# Nanobody variants against a Rhizobiaceae AsnC/Lrp ligand binding domain protein

The target was a transcription regulator AsnC/Lrp ligand binding domain-containing protein from Rhizobiaceae.

Target sequence: MKPIFVQLQCAPGKTYEVADEIYRKEIVSEMYSTSGDYDLLLKVYVEEGQDIGKFINDNIATVPGISRSLTTLTFNAF

Starting nanobody, numbered sequentially rather than by an antibody scheme: QVQLVETGGGLVQPGGSLRLSCTASGYPIDSYPTNWVRQAPGKGLEWLSGITGRKGRVYYVDSVKGRFTISRDNAKNTLYLQMNSLQPDDTAVYFCARSKFIMRVDGNADYWGQGTQVTVSS

Modelled complex:
């Protein structure tokens, strides 16, 4: 398994609702609220060869209150 | 109140199989992620597998994938680990542990069982 990181920008006042919906998806290994342009940072482990685009569409993009998302793939752990 | 109890460990020959059980009390087992973790003699904790709460998503470390199978019976409030093709380096104490998120042997678990010994030897 390899991690990916997803940052979510939430509609005003919606961050905790989005976080709760994401928690109930049971897909994250870590989740934090963050400062700056994004509101949430997720760490998600994915299987080798998994369709990450479909994963995001099925589990993240469907959550109400997300205005923007940024997915960061990883290549090597140091 | 909250308690996890592992059973099913023992001595087995190389290539053999064992099924471990972890029975939860004090809470519904499907309300939190639950993990299998082992500790070989003189080594640190190694996360093996986990199952999430309500949706029951399963995860495996790559080294046991295909040999070990995690499952859960919510009516019996019990988690299982079916271990096949056991080898001497699988010798360890096996623990079940409850967590908020699926754990990778980092300190994210809040309740642990006492552990059950698995010994793979000729």
């Amino acid at each position: 398994m390899k991690p990916i990181f997803v940052q979510l920008q939430c509609a005003p006042g919606k961050t905790y609702e989005v976080a709760d919906e994401i928690y109930r998806k049971e897909i994250v290994s870590e989740m934090y609220s963050t400062s700056g342009d994004y509101d949430l940072l997720l760490k998600v482990y994915v299987e080798e060869g998994q369709d990450i685009g479909k994963f995001i569409n099925d589990n993240i993009a469907t959550v109400p209150g997300i205005s923007r998302s940024l997915t960061t793939l990883t290549f090597n752990a140091f | 109140q909250v308690q996890l109890v592992e059973t099913g460990g023992g001595l087995v020959q190389p290539g053999g199989s064992l099924r471990l059980s972890c029975t939860a009390s004090g809470y519904p087992i499907d309300s939190y992620p639950t993990n299998w973790v082992r500790q070989a003699p003189g080594k640190g904790l190694e996360w093996l597998s986990g199952i999430t709460g309500r949706k029951g998503r399963v995860y495996y470390v790559d080294s046991v994938k295909g040999r070990f199978t995690i499952s859960r019976d919510n009516a019996k409030n019990t988690l299982y680990l079916q271990m096949n093709s056991l080898q001497p380096d699988d010798t360890a104490v096996y623990f079940c542990a409850r967590s908020k998120f699926i754990m990778r042997v980092d300190g994210n678990a809040d309740y642990w069982g006492q552990g059950t010994q698995v010994t793979v030897s000729s």

Every structure and every judgement of binding below came from computation, and none from measurement.

## G53A and R54K

Mutating these two CDR2 residues together left predicted binding about the same. Both positions hydrogen bonded to target E26 through their backbone, before and after, which probably explained the indifference to their side chains. The starting design remained the parent sequence, the best so far and the basis of each new variant.

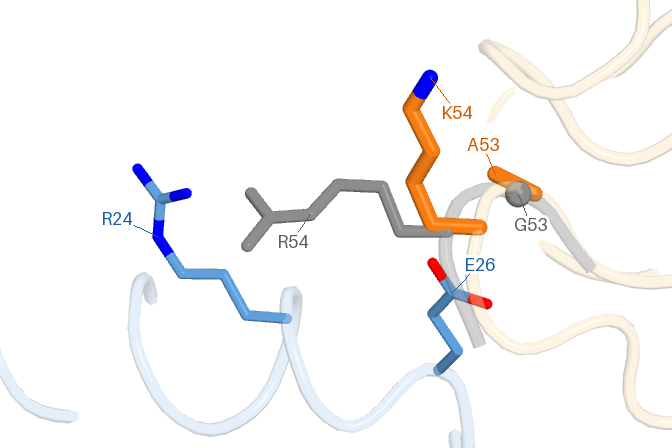
G53A and R54K near target R24 and E26, with old side chains in gray, new ones in orange and target residues in blue. In every panel, a dashed line is a polar contact in that particular model; the text follows the consensus of the predictions, so the two can differ.

## R57E

R57E was predicted to be severely damaging. In the parent sequence, this CDR2 arginine lay against target E26 and I27 and hydrogen bonded to target N59 and the K25 backbone. The variant could not be placed reliably on the target. Glutamate cannot donate arginine's hydrogen bonds, and it may also have been repelled by E26.

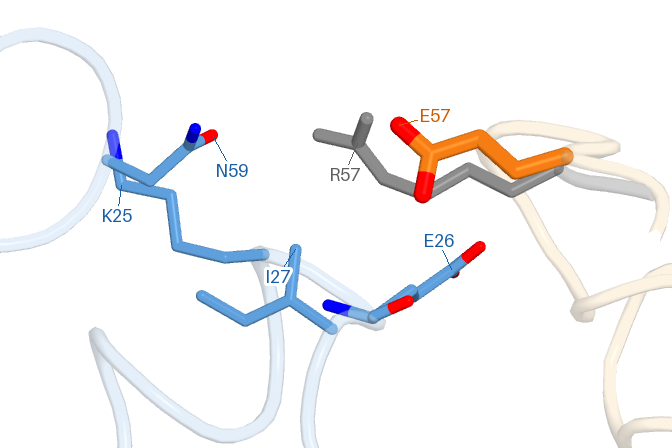
R57E overlaid on the parent's pose, with target K25, E26, I27 and N59.

## Y59H

The Y59H variant was expected to be a weaker binder. The CDR2 tyrosine had rested against target M1, whereas histidine left the binding mode uncertain. Its smaller, more polar ring may have covered the methionine less well.

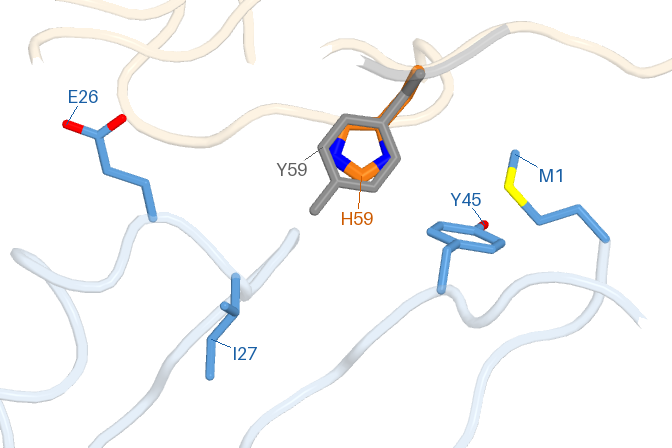
Y59H with target M1, E26, I27 and Y45.

## T52V and F101R

Predicted binding was far weaker with this pair, and no dependable complex emerged. T52 in CDR2 had touched and hydrogen bonded to target E26, and valine lacks its hydroxyl. F101 in CDR3 had sat against target Y23, V28 and S29, a patch probably better suited to an aromatic ring than to a charge. Either mutation, or both, could have been responsible.

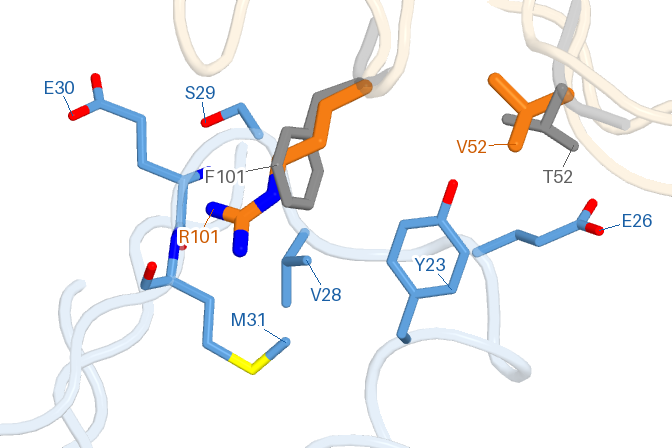
T52V and F101R overlaid on the parent's pose, with target Y23, E26 and V28 to M31.

## R57H

Histidine at binder position 57 was computed to be unfavorable. The model gave no clear placement, but a short, mostly neutral ring would plausibly struggle to span target E26 and I27 and reach the K25 backbone as arginine had.

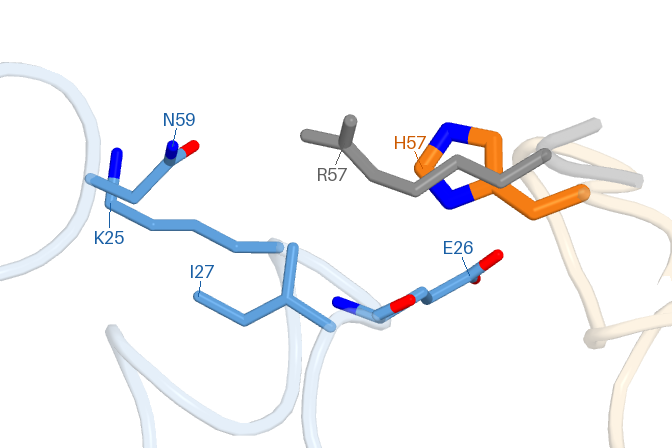
R57H with target K25, E26, I27 and N59.

## K55R

K55R in CDR2 was predicted to be harmless, without improving on the parent sequence, and was not kept. Like lysine, arginine lay along target K25 and E26 and made a backbone hydrogen bond to E26. It added a hydrogen bond to the target R24 backbone but brought its positive charge close to K25, and the two effects may have cancelled.

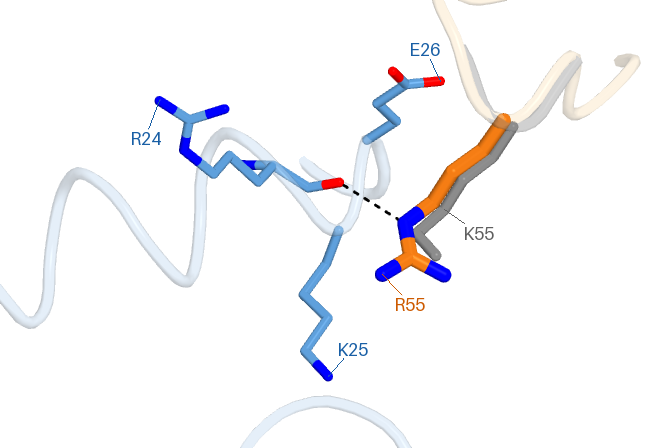
K55R with target R24, K25 and E26.

## R57S

With R57S, the nanobody was expected to be a far weaker binder, and its position on the target was unresolved. Serine introduces no negative charge, so losing arginine's reach and charge around target K25, E26 and I27 appeared to be costly even without repulsion.

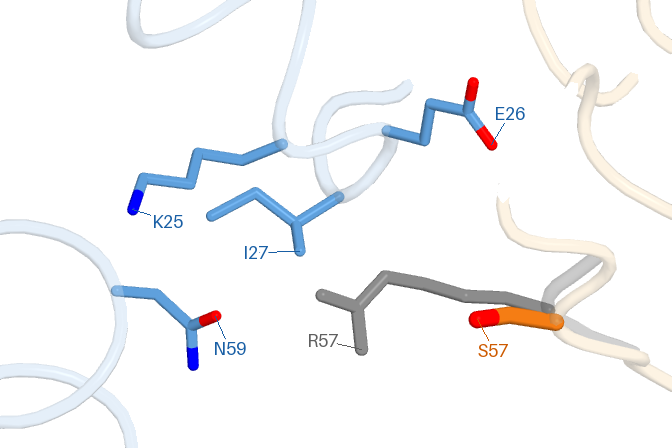
R57S overlaid on the parent's pose, with target K25, E26, I27 and N59.

## K55D

Predicted binding was weaker after K55D. Lysine's contacts with target K25 and E26 gave way to an uncertain arrangement. Aspartate offers little nonpolar surface and would put a negative charge near E26, either of which might have mattered.

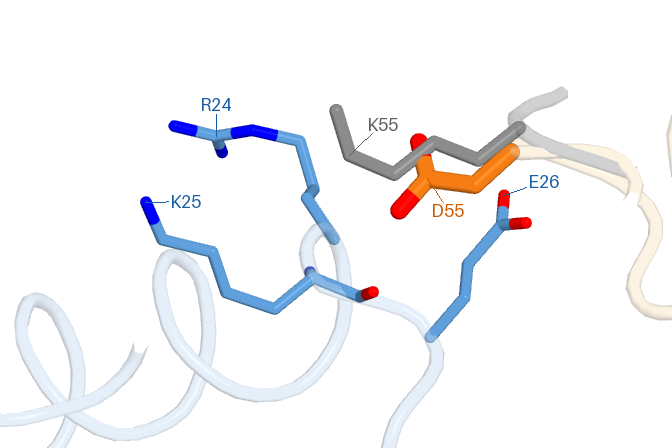
K55D overlaid on the parent's pose, with target R24, K25 and E26.

## K100F

This CDR3 mutation was computed to be strongly unfavorable. K100 had leaned on target Y23 and hydrogen bonded to it through the binder backbone. Phenylalanine could in principle do both, yet the variant had no trustworthy placement, so the contacts did not explain the loss.

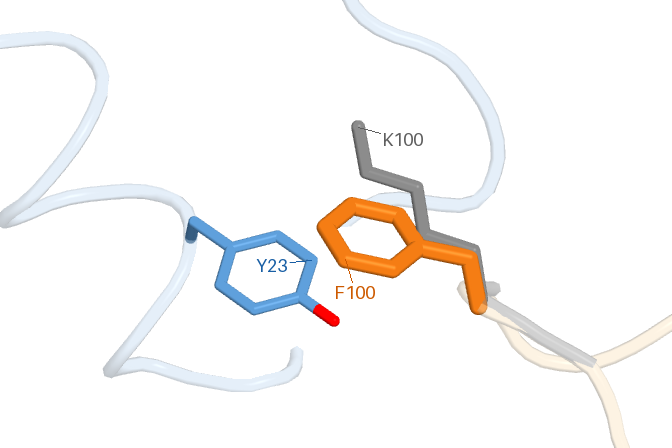
K100F overlaid on the parent's pose, with target Y23.

## K55L

K55L was predicted to be helpful, and the variant became the parent sequence. Leucine kept the packing against target K25 and E26 and the backbone hydrogen bond to E26. Elsewhere, binder Y59 gained a hydrogen bond to the E26 backbone and binder R104 came against target E30, while binder G53 lost its bond to E26. Leucine may have supplied the nonpolar surface of lysine's stem without a positive charge beside K25.

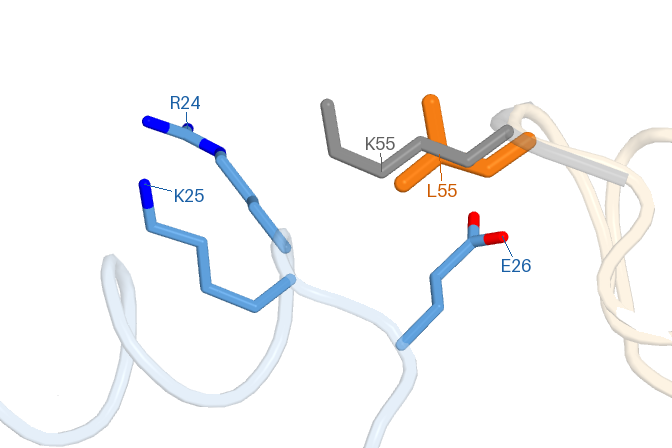
K55L with target R24, K25 and E26.

## L55E

Replacing the new leucine with glutamate made predicted binding far weaker. No reliable complex remained in which to follow the contacts with target K25 and E26. Together with K55D, this suggested that an acid was poorly suited to a position so near E26.

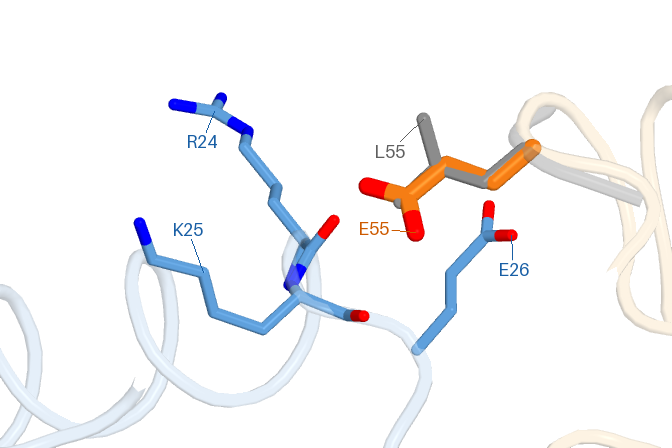
L55E overlaid on the parent's pose, with target R24, K25 and E26.

## R104P

R104P in CDR3 was predicted to be advantageous and was carried forward alongside L55. In the parent sequence, arginine had packed against target E30, formed a salt bridge with it and hydrogen bonded to target Y32. Proline made no persistent contact, so the contacts did not account for the gain. A change in loop shape or the removal of a bulky side chain may have contributed.

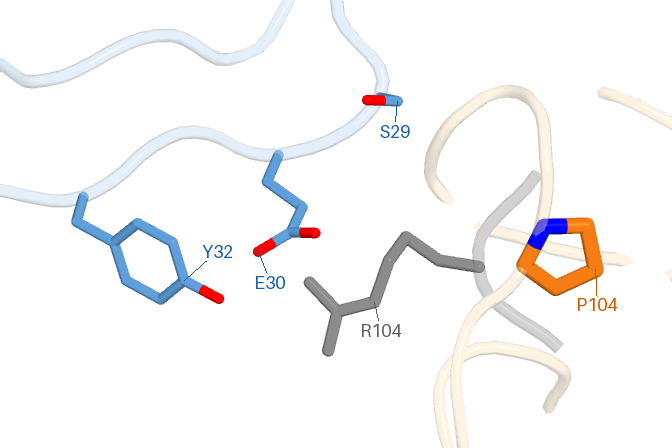
R104P with target S29, E30 and Y32.

## L55N and M103L

This double variant was expected to be a much weaker binder, and its binding mode was undefined. Asparagine put a polar amide where leucine had covered target K25 and E26. In CDR3, branched leucine replaced a flexible methionine that had fitted against target M1 and Y45. The two effects could not be separated.

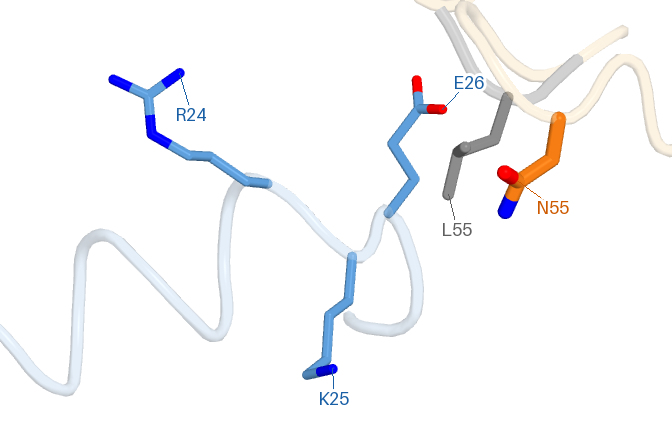
L55N with target R24, K25 and E26.

## R54L

R54L was predicted to be tolerated, with no clear gain, and the parent sequence stayed as it was. The backbone hydrogen bond to target E26 persisted, as it had with lysine, again suggesting that binder position 54 contributed mainly through its main chain.

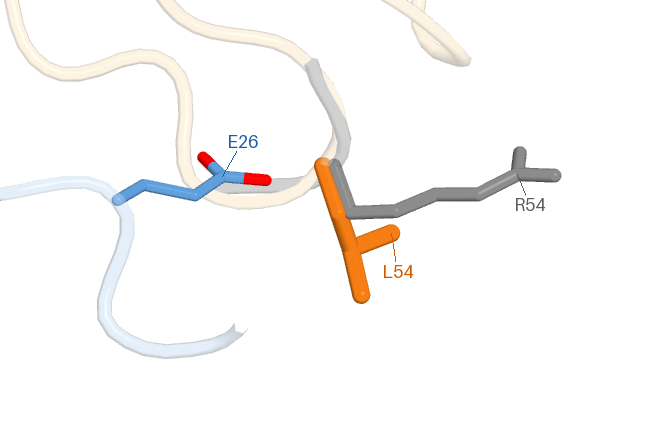
R54L with target E26.

## R57I

Isoleucine at binder position 57 was computed to be highly unfavorable. Arginine had hydrogen bonded to the target K25 backbone and lain across E26 and I27, whereas isoleucine only grazed K25 and E26. Nonpolar bulk apparently could not replace a long side chain with a hydrogen-bonding tip.

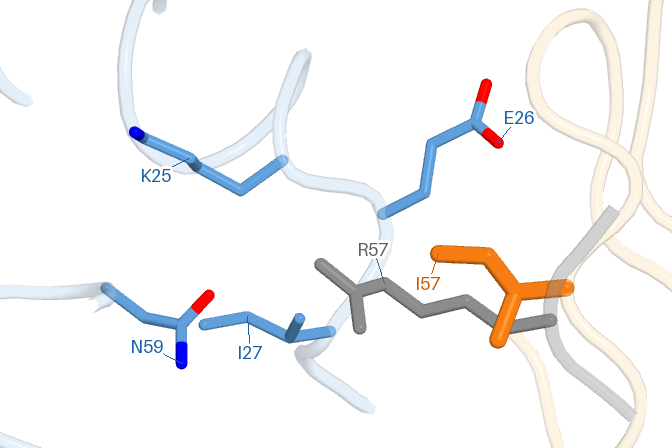
R57I with target K25, E26, I27 and N59.

## P104S and D110A

Predicted binding was stronger with these two CDR3 mutations, and both entered the parent sequence. Where proline had made no lasting contact, S104 hydrogen bonded to the backbone of target S29. Binder position 110 had no consistent contact with the target as either residue. The new bond was a plausible cause, but an indirect effect of D110A could not be excluded.

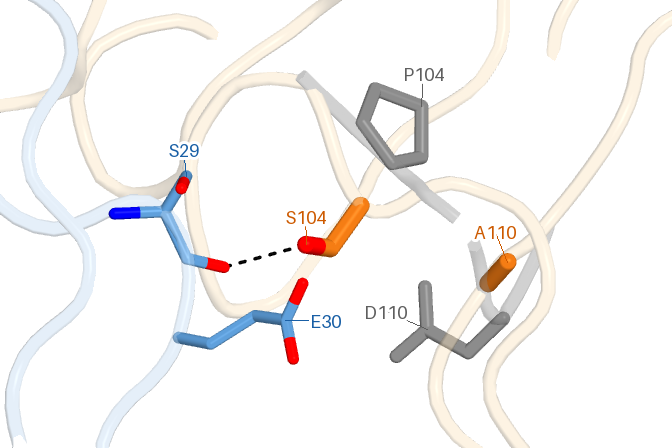
P104S and D110A with target S29 and E30.

## R57K

R57K was predicted to be very harmful despite preserving the charge. Lysine kept the hydrogen bond to the target K25 backbone but lost the packing against E26 and I27, and binder Y59 lost its bond to the E26 backbone. The site therefore seemed to depend on arginine's length and flat guanidinium group as well as any benefit of charge.

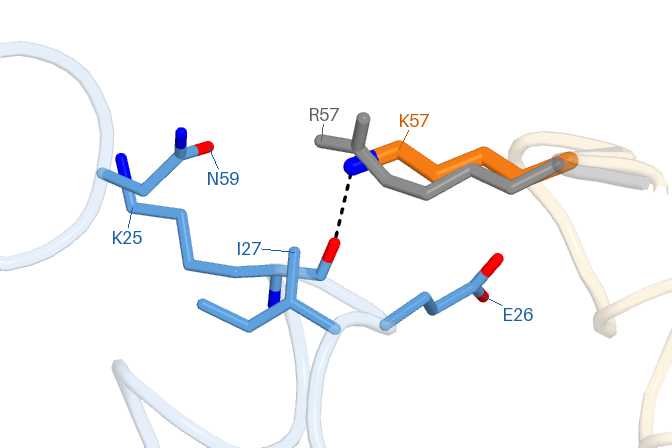
R57K with target K25, E26, I27 and N59.

## K100F with L55, S104 and A110

On the updated parent sequence, K100F again made predicted binding far weaker. Lysine had still been in contact with target Y23, and phenylalanine again gave no credible complex. The cause remained unclear, but the penalty held in both backgrounds.

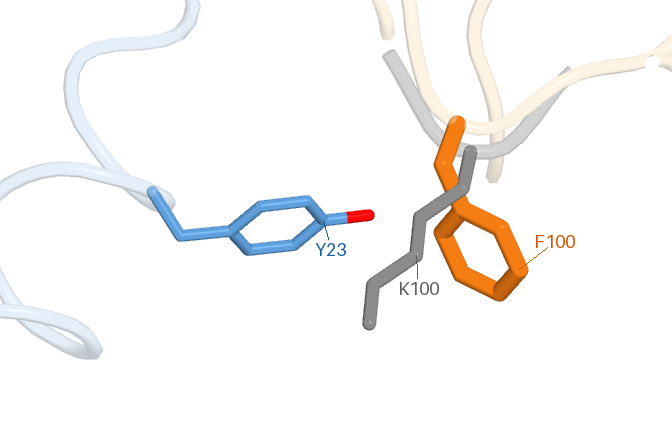
K100F overlaid on the parent's pose, with target Y23.

## L55K

Restoring lysine at binder position 55 was computed to be unfavorable, and leucine was retained. The direct contacts with target K25 and E26 were unchanged. Binder Y59 lost its hydrogen bond to the E26 backbone, although a close approach of like charges between binder D62 and target E47 also disappeared. Because the Y59 bond had arrived with leucine and left with it, leucine may have helped by adjusting how CDR2 sat on the target.

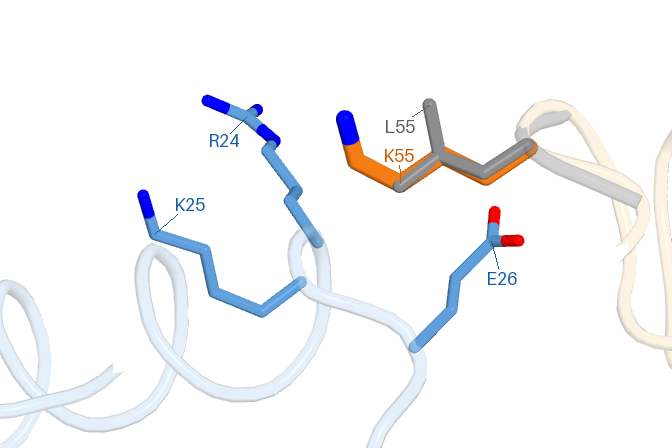
L55K with target R24, K25 and E26.

## K55L, R104S and D110A together

The best design carried these three mutations and was expected to be a far stronger binder than the starting nanobody. Its interface was modelled with confidence.

Final sequence: QVQLVETGGGLVQPGGSLRLSCTASGYPIDSYPTNWVRQAPGKGLEWLSGITGRLGRVYYVDSVKGRFTISRDNAKNTLYLQMNSLQPDDTAVYFCARSKFIMSVDGNAAYWGQGTQVTVSS

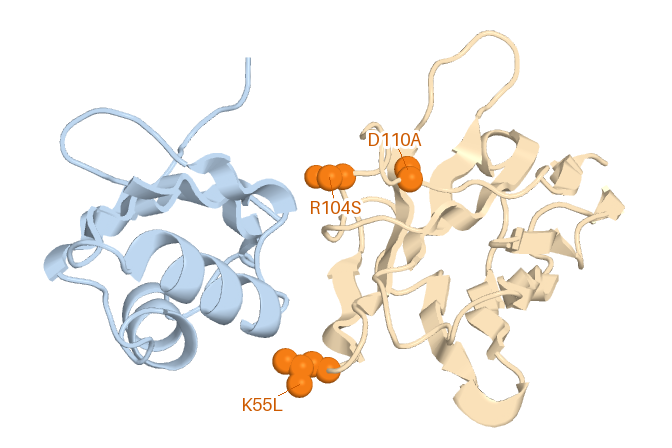
The final complex, with the target in pale blue, the binder in pale orange and the side chains of K55L, R104S and D110A as orange spheres.

The predictions favored a CDR2 fitted closely around target K25, E26 and I27. Binder position 57 needed arginine, since glutamate, histidine, serine, isoleucine and lysine all weakened predicted binding. Position 55 did best with nonpolar leucine, less well with lysine or arginine, and poorly with acids. Tyrosine was preferred to histidine at 59, where it met target M1 and the E26 backbone. Binder T52 hydrogen bonded to E26, while position 54 did so through its backbone and accepted quite different side chains.

In CDR3, the favored design placed K100 against target Y23, aromatic F101 against Y23, V28, S29 and M31, and M103 against M1 and Y45. The case for keeping binder T52, F101 and M103 rested on their contacts and on paired mutations only. At 104, proline was preferred to arginine, and serine, bonded to the target S29 backbone, did better still when accompanied by A110. Framework residues W47 and D62 met target M1, and K65 formed a salt bridge with target E47, though none was varied. Above all, the predictions favored keeping R57 and L55 and avoiding acids at either position or phenylalanine at 100.